The binder covered a patch of strands, loops and helix on a type II toxin-antitoxin system RelE/ParE family toxin from Actinomycetes. Small and branched hydrophobic side chains lay along the strands, flanked by an acidic loop and the acidic end of the chain.

Target: MWTVADHPDAEREYAKLDAREAVAVDNAIAKLKQSGPGLPFPHSSAVKGATKLRELRPRGGRSLTRALYRRIGDVFVIGAYGPEAQHDSKGFDRACRAAEERLNQIEE

Starting nanobody (VHH): QVQLQESGGGLVQPGGSLRLSCAASGTISLSIIVGWYRQAPGKERELVASIIGRSFKVYAESVEGRFTISRDNVKNTLYLQMNSLKPEDTAMYYCRDVETDSWGQGTQVTVSS

Structure prediction before any mutation:
């Protein structure tokens, strides 16, 4: 079973999710813990234009929420939560940039 | 390559505590991604705790709240404080420098009444 952790700023974003989205995210995180790097589409996909960033896709992508994460060693770290791109492409792009900045800071 | 040496293992009663140390030798410092792993007989090696960068710490669910990872960059040493030990914590404990994929030889922790 793989370890998944939230960046502190991502924890605050998670806390703002309504209950149904939070449950969907929790279930997606459980799949990532179970499958690790082998978690396939539609549950996870690479983020286009980003280095070492993946989106976790609750409910196989049917959720409006995405978790942006990176593998660092044997740990997956969620750097940000944000909207799915087709619903809010600017919000998704902001979440991706936030995730990259936060995850880069963790690695210094 | 970094050379790693674990110490501090031993036999302890349930509920007891141990502190593991992992000394890195030579002129090569521990990397920014380091961790403690364990392997019980007949099981795969599993992550126990990791430090990423200066202060981001991650724990396996089974040990969270009981174990504390830390590092001393002056002494070039990684630590694992293990409190409230359970028989299920019985394993060979290894330190690892993830970036160089370097492992110590391990130190045995046995929790038994």
């Amino acid at each position: 079973m793989w370890t998944v952790a939230d960046h502190p700023d991502a924890e605050r974003e998670y806390a703002k999710l309504d209950a149904r989205e939070a449950v969907a995210v929790d279930n997606a995180i459980a799949k990532l813990k179970q499958s690790g790097p082998g978690l396939p589409f539609p549950h996870s996909s690479a983020v286009k234009g980003a280095t070492k960033l993946r989106e976790l896709r609750p409910r196989g992508g049917r959720s409006l929420t995405r978790a942006l994460y990176r593998r660092i060693g044997d740990v997956f770290v969620i750097g940000a939560y944000g909207p799915e791109a087709q619903h809010d492409s600017k919000g998704f792009d902001r979440a991706c940039r936030a995730a990259e900045e936060r995850l880069n800071q963790i690695e210094e | 390559q970094v050379q790693l040496q674990e110490s501090g293992g031993g036999l302890v009663q349930p509920g007891g505590s141990l502190r593991l140390s992992c000394a890195a030798s030579g002129t090569i410092s521990l990397s920014i991604i380091v961790g403690w792993y364990r392997q019980a007989p007949g099981k795969e090696r599993e992550l126990v705790a990791s430090i990423i960068g200066r202060s981001f710490k991650v724990y396996a669910e089974s040990v969270e709240g009981r174990f504390t990872i830390s590092r001393d960059n002056v002494k070039n040493t990684l630590y694992l404080q293990m409190n409230s030990l359970k028989p299920e914590d019985t394993a060979m404990y290894y330190c690892r420098d993830v970036e160089t994929d370097s492992w110590g030889q391990g130190t045995q922790v046995t929790v038994s009444s």

All structures and outcomes here came from computation, and none was checked by experiment. Residues are numbered sequentially along each chain, not by an antibody scheme. Every swap was made in the binder and judged against the current lead, initially the starting design.

At the outset, the binder's CDR2 residues Ile52, Phe56 and Val58 covered the hydrophobic patch, while Ile32 and Ile33 of CDR1 met target Glu107 and Ile72, respectively. Framework Tyr37 hydrogen-bonded to target Asp74, which also formed a salt bridge with Arg96 of CDR3. Framework Glu61 paired with target Lys33.

For binding to the target, p.Arg96Tyr in CDR3 was predicted to be detrimental. The salt bridge to target Asp74 disappeared, and tyrosine found no lasting contact. This swap alone could not separate the loss of the charge from the cost of accommodating a ring.

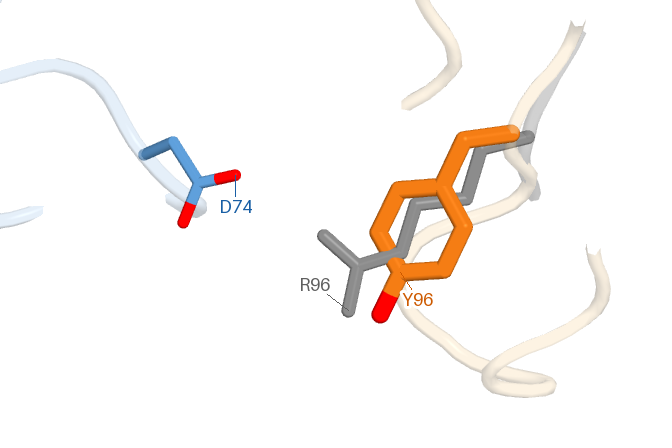
The p.Arg96Tyr swap beside target Asp74, with the old side chain gray, the new one orange and target residues blue. Throughout, dashed lines are the polar contacts of just the one model drawn; the text goes by what most predictions agree on, which may be fewer bonds.

The CDR2 swap p.Arg54Ala was expected to strengthen the complex, and it became the current lead. Both residues only grazed target Glu108, so contacts did not explain the gain. A long, flexible arginine may have offered little without a firm partner.

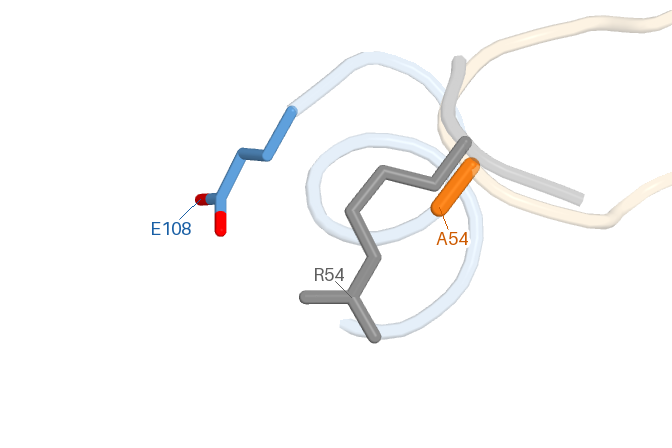
The p.Arg54Ala swap near target Glu108.

The modelled outcome of p.Tyr59Asn, also in CDR2, was a gain in binding, and it was carried forward. The aromatic ring and the smaller amide each just brushed target Thr3, leaving the cause unclear.

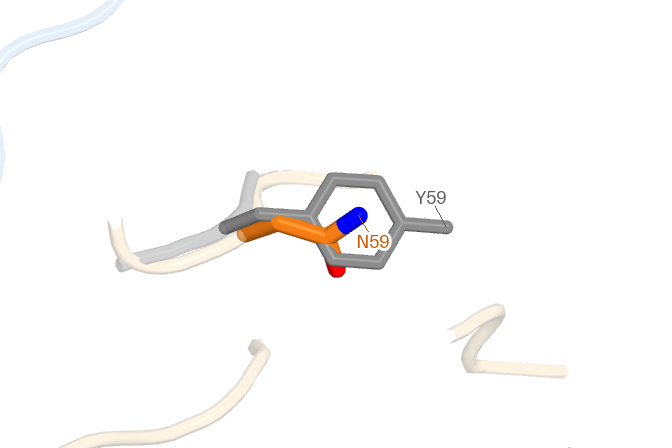
The p.Tyr59Asn swap, with no target residue close enough to be drawn.

All told, the p.Ile52Leu variant was predicted to bind more weakly and was set aside. In CDR2, isoleucine had rested against target Ile72, Ile106 and Glu107. Leucine kept Ile72 but traded the others for target Val75, and binder Ile32 also lost Glu107. Since these side chains are isomers, the branch position probably mattered for reaching the target's helix.

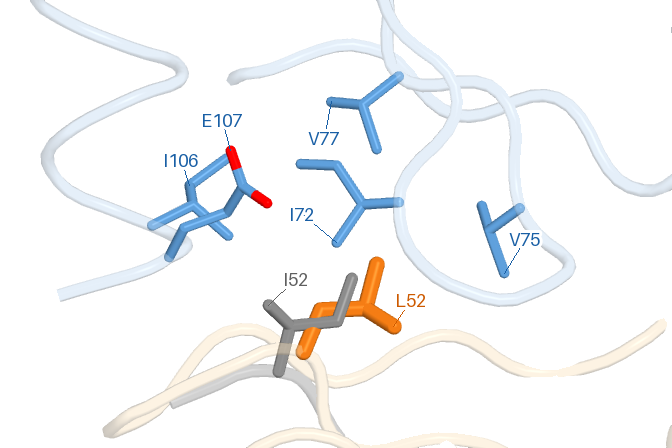
The p.Ile52Leu swap among target Ile72, Val75, Val77, Ile106 and Glu107.

In the model, p.Phe56Asp in CDR2 was severely detrimental to binding. Phenylalanine had lain against target Val77 and Ile106, whereas the variant could not be placed reliably. A short carboxylate, costly to strip of water, was presumably a poor substitute for a ring on this hydrophobic surface.

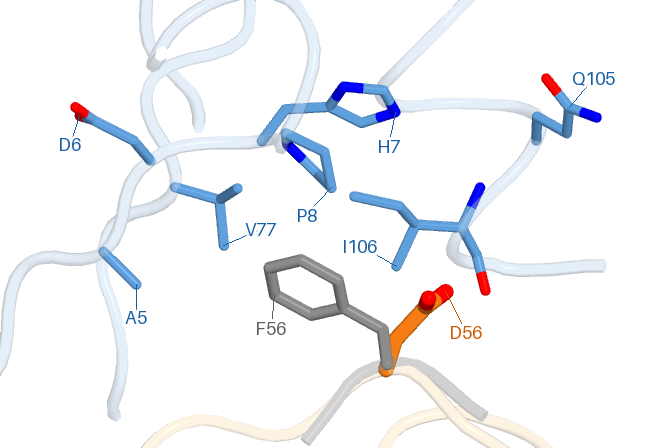
The p.Phe56Asp variant laid onto the earlier design's pose, near target Ala5, His7, Val77 and Ile106.

The CDR2 swap p.Ser50Val was expected to weaken the complex greatly. Serine and valine both made only glancing contact with target Val75, but binder Tyr37 stopped packing against target Asp74. The branched side chain may have disturbed its neighbors, although the contacts hardly accounted for so large an effect.

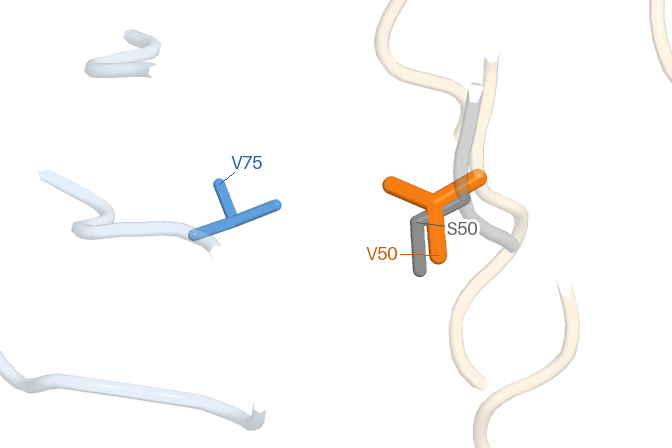
The p.Ser50Val swap near target Val75.

The computed outcome of p.Gly53Val in CDR2 was a large loss of binding. Glycine had skimmed target Ile106 and Glu108, and with valine no dependable arrangement emerged. The loop probably needed either the room glycine leaves or the backbone angles it permits.

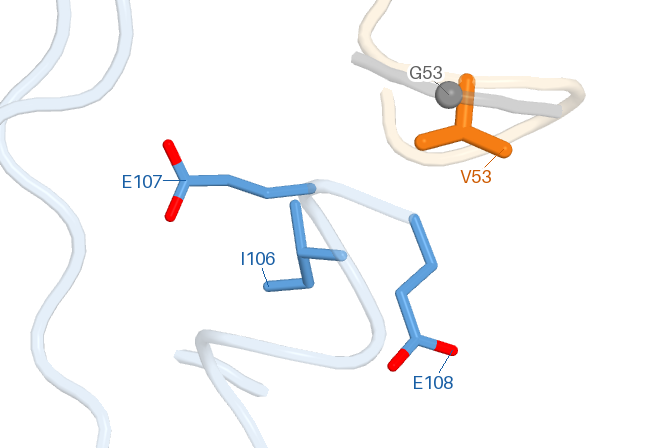
The p.Gly53Val swap beside target Ile106, Glu107 and Glu108.

The variant combining p.Ile32Ser and p.Ile33Pro in CDR1 with p.Val98His in CDR3 was predicted to bind more strongly, and it became the current lead. Serine gave up the contact with target Glu107, proline kept the one with target Ile72, and histidine settled against target Gly73, which valine had scarcely reached. Proline may have stiffened its loop, and a flat ring can lie close to glycine, but no swap could be credited individually.

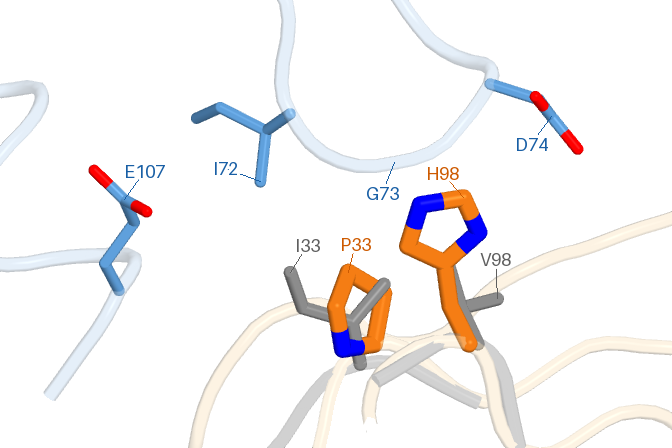
The p.Ile33Pro and p.Val98His swaps near target Ile72, Gly73, Asp74 and Glu107.

For predicted binding, p.Val58Leu in CDR2 was detrimental. Both side chains sat against target Ala5 and Val75, so the contacts gave no explanation. Valine may already have filled the space over these strand residues.

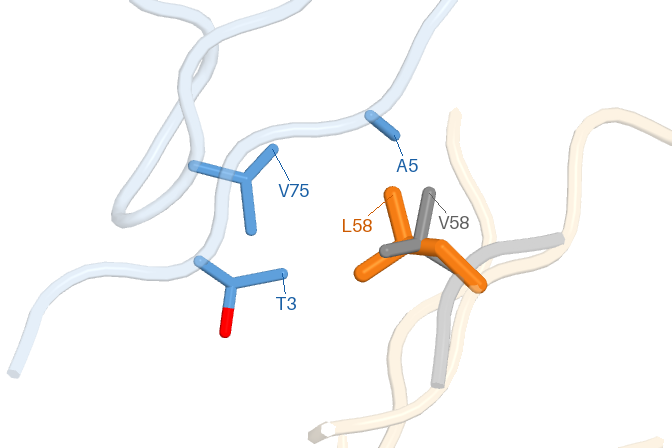
The p.Val58Leu swap beside target Thr3, Ala5 and Val75.

The p.Phe56Trp swap was expected to weaken the complex. In the current lead, phenylalanine touched target His7, Val77 and Ile106. Tryptophan retained the hydrophobic pair but exchanged His7 for target Ala5, while binder Ile52 lost target Glu107 and gained Val75. The larger ring system seemed to shift the fit of CDR2.

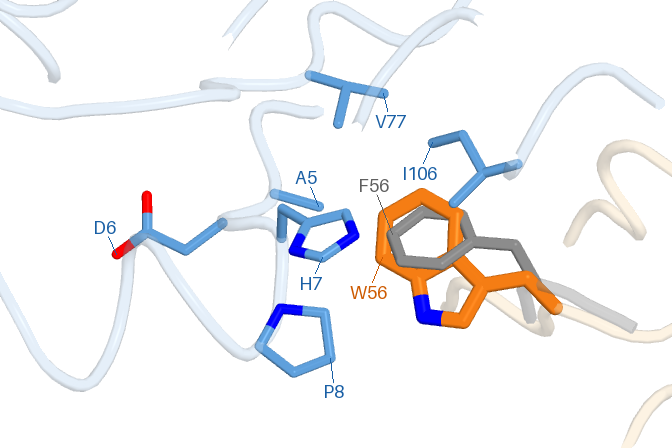
The p.Phe56Trp swap among target Ala5, His7, Val77 and Ile106.

The modelled outcome of p.Phe56Tyr was no real change in binding, so phenylalanine stayed. Tyrosine preserved the packing against target Val77 and Ile106, lost that against His7, and hydrogen-bonded to the backbone of target Asp6. The shared six-membered ring apparently did the important work, with the new bond bringing no net benefit.

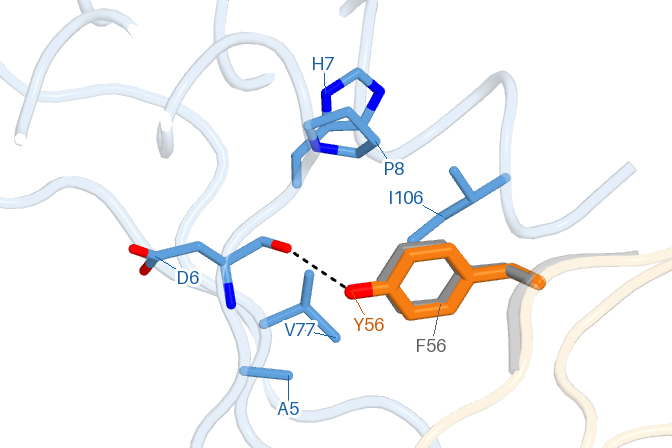
The p.Phe56Tyr swap among target Asp6, His7, Val77 and Ile106.

Overall, the p.Ala54Lys variant was predicted to bind about as well as the current lead and was not kept. By now Ala54 formed a backbone-to-backbone hydrogen bond with target Glu108. Lysine preserved it, and binder Ile52 picked up target Val75. No salt bridge appeared, suggesting that this position engaged the target through its main chain.

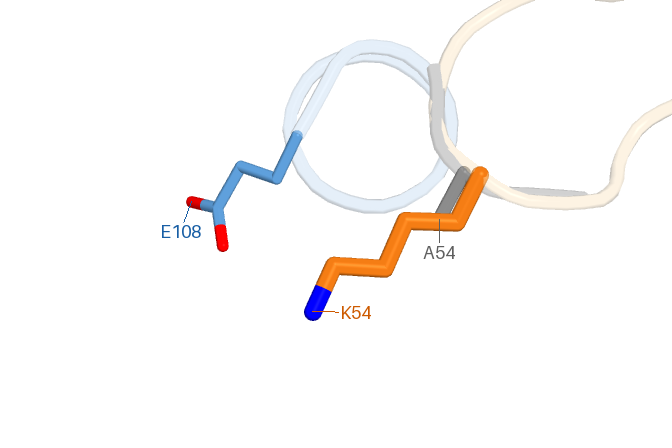
The p.Ala54Lys swap beside target Glu108.

For binding, p.Ile52Trp was computed to be highly detrimental. Isoleucine had fitted against target Ile72, Ile106 and Glu107, but the tryptophan variant had no trustworthy placement. A site sensitive even to leucine probably could not accommodate an indole.

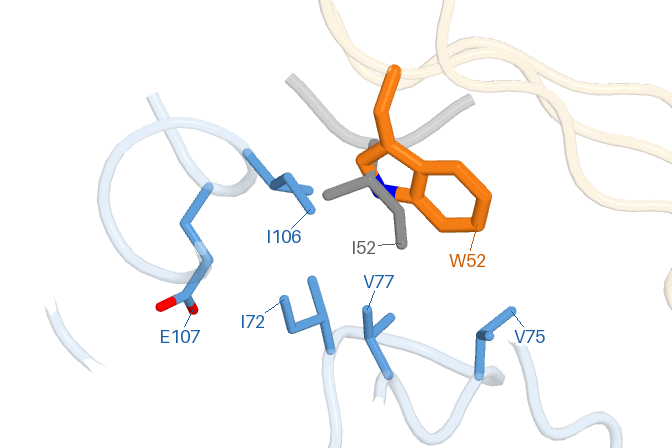
The p.Ile52Trp swap among target Ile72, Val75, Val77, Ile106 and Glu107.

The p.Phe56Gln swap was expected to weaken the complex sharply. In place of the ring's contacts with target His7, Val77 and Ile106, the model offered no convincing complex. Neutral glutamine fared as poorly as aspartate, pointing to the loss of the hydrophobic ring more than to charge.

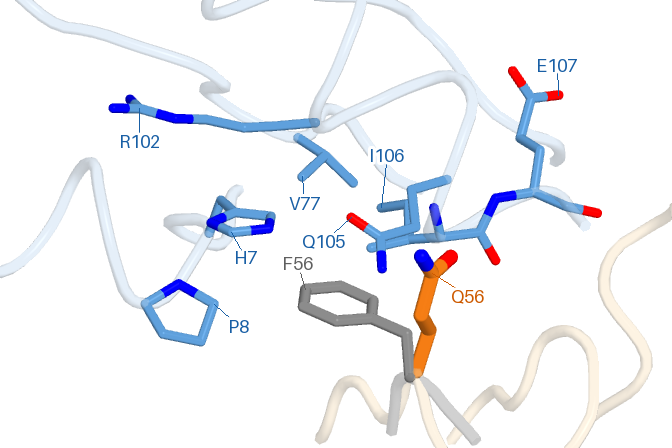
The p.Phe56Gln variant laid onto the earlier design's pose, near target His7, Val77 and Ile106.

The predicted outcome of p.Arg96Asn was essentially unchanged binding, and arginine was retained. The salt bridge with target Asp74 vanished and asparagine made no steady contact, but binder Leu47 now met Asp74 and binder Ile52 reached target Val75. These contacts may have compensated. The bridge thus looked dispensable here, and the earlier tyrosine result may have reflected bulk or the different lead in which it was made.

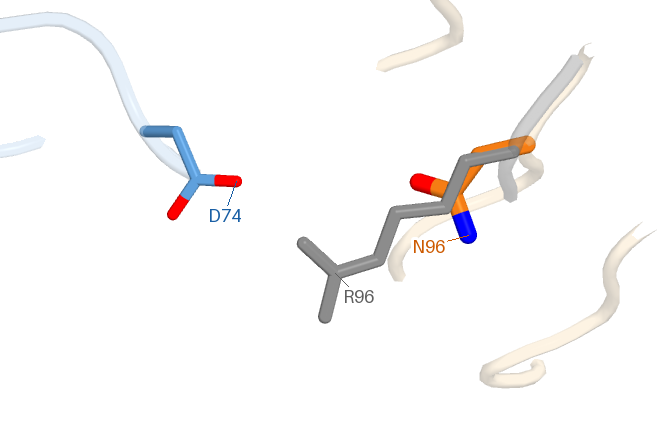
The p.Arg96Asn swap near target Asp74.

Taken together, p.Gly53Lys, p.Arg96Leu and p.His98Phe gave a variant predicted to bind far more weakly. The original residues had skirted target Ile106 through Glu108, paired with Asp74 and covered Gly73, respectively, and the variant could not be positioned with any certainty. Losing Gly53 was a plausible cause given the valine result, but the CDR3 swaps could also have contributed.

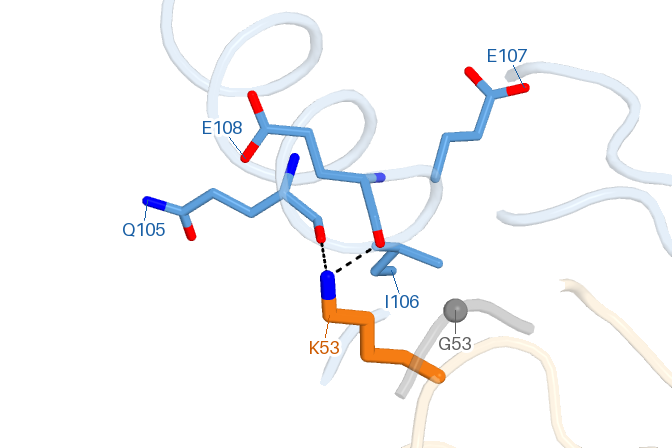
The p.Gly53Lys swap beside target Gln105, Ile106, Glu107 and Glu108.

The combination of p.Ile52Thr, p.Gly53Leu and p.Arg96His was strongly detrimental to modelled binding. Threonine touched target Ile106 and hydrogen-bonded to its backbone but lost Ile72 and Glu107. Leucine leaned on target Glu108, binder Ala54 reached Ile106, and histidine did not maintain the link to target Asp74. The new contacts apparently could not offset reduced hydrophobic packing or an altered loop, though the individual effects were inseparable.

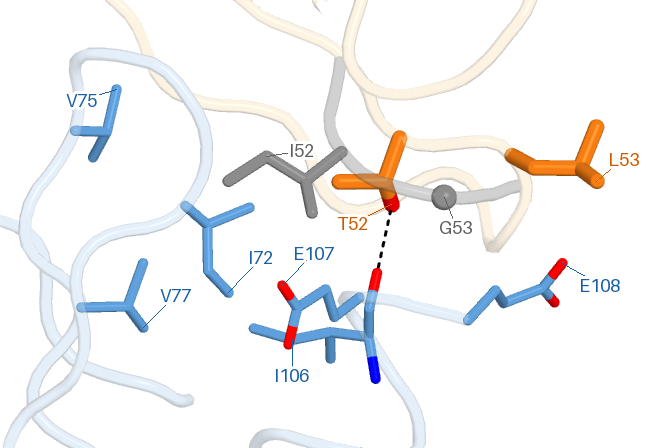
The p.Ile52Thr and p.Gly53Leu swaps near target Ile72, Ile106, Glu107 and Glu108.

Together, p.Pro33Tyr, p.Val58Phe and p.His98Tyr were expected to weaken the complex substantially. The replaced residues had contacted target Ile72, the Ala5 and Val75 pair, and Gly73, respectively, and the variant yielded no reliable binding geometry. Larger rings across the three CDRs may have crowded the interface, consistent with the leucine result at binder position 58, but none could be blamed alone.

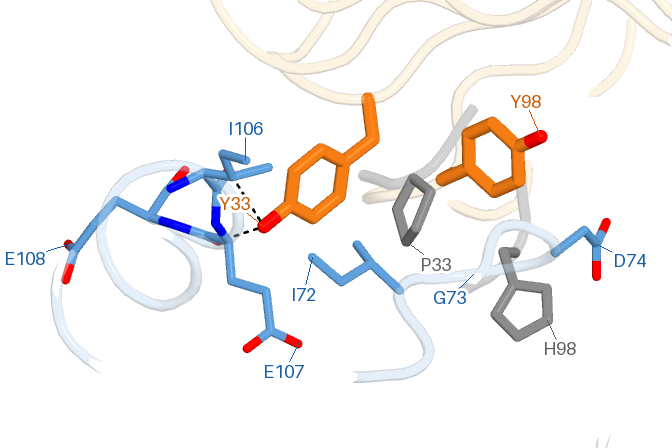
The p.Pro33Tyr and p.His98Tyr swaps near target Ile72, Gly73 and Asp74.

The best design overall carried p.Ile32Ser, p.Ile33Pro, p.Arg54Ala, p.Tyr59Asn and p.Val98His. It was predicted to bind far better than the starting nanobody, with a confidently modelled interface.

Final sequence: QVQLQESGGGLVQPGGSLRLSCAASGTISLSSPVGWYRQAPGKERELVASIIGASFKVNAESVEGRFTISRDNVKNTLYLQMNSLKPEDTAMYYCRDHETDSWGQGTQVTVSS

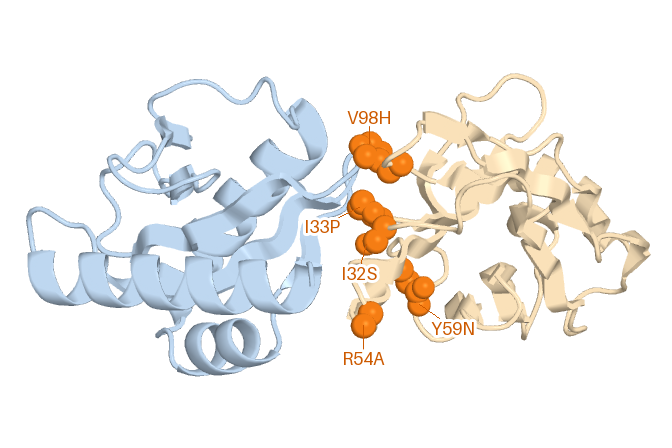
The whole final complex, with the target pale blue, the binder pale orange and side chains that differ from the start as orange spheres.

The predictions favored a closely fitted hydrophobic CDR2 against this target. Binder position 52 preferred isoleucine against target Ile72 and Ile106, position 56 phenylalanine or tyrosine over target Val77 and Ile106, and position 58 a compact valine over target Ala5 and Val75. Binder Ser50 and Gly53 were best left alone, while alanine sufficed at position 54 for the backbone bond to target Glu108.

Around that core, the model favored binder Asn59 and, as a set, Ser32, Pro33 and His98. Binder Tyr37 and Glu61 retained their polar links to target Asp74 and Lys33, though neither was varied, and binder position 96 accepted arginine or asparagine. The predictions argued against replacing the ring at binder position 56 with a polar chain, adding bulk at 50, 52, 53, 56 or 58, and assuming that an extra hydrogen bond would improve binding.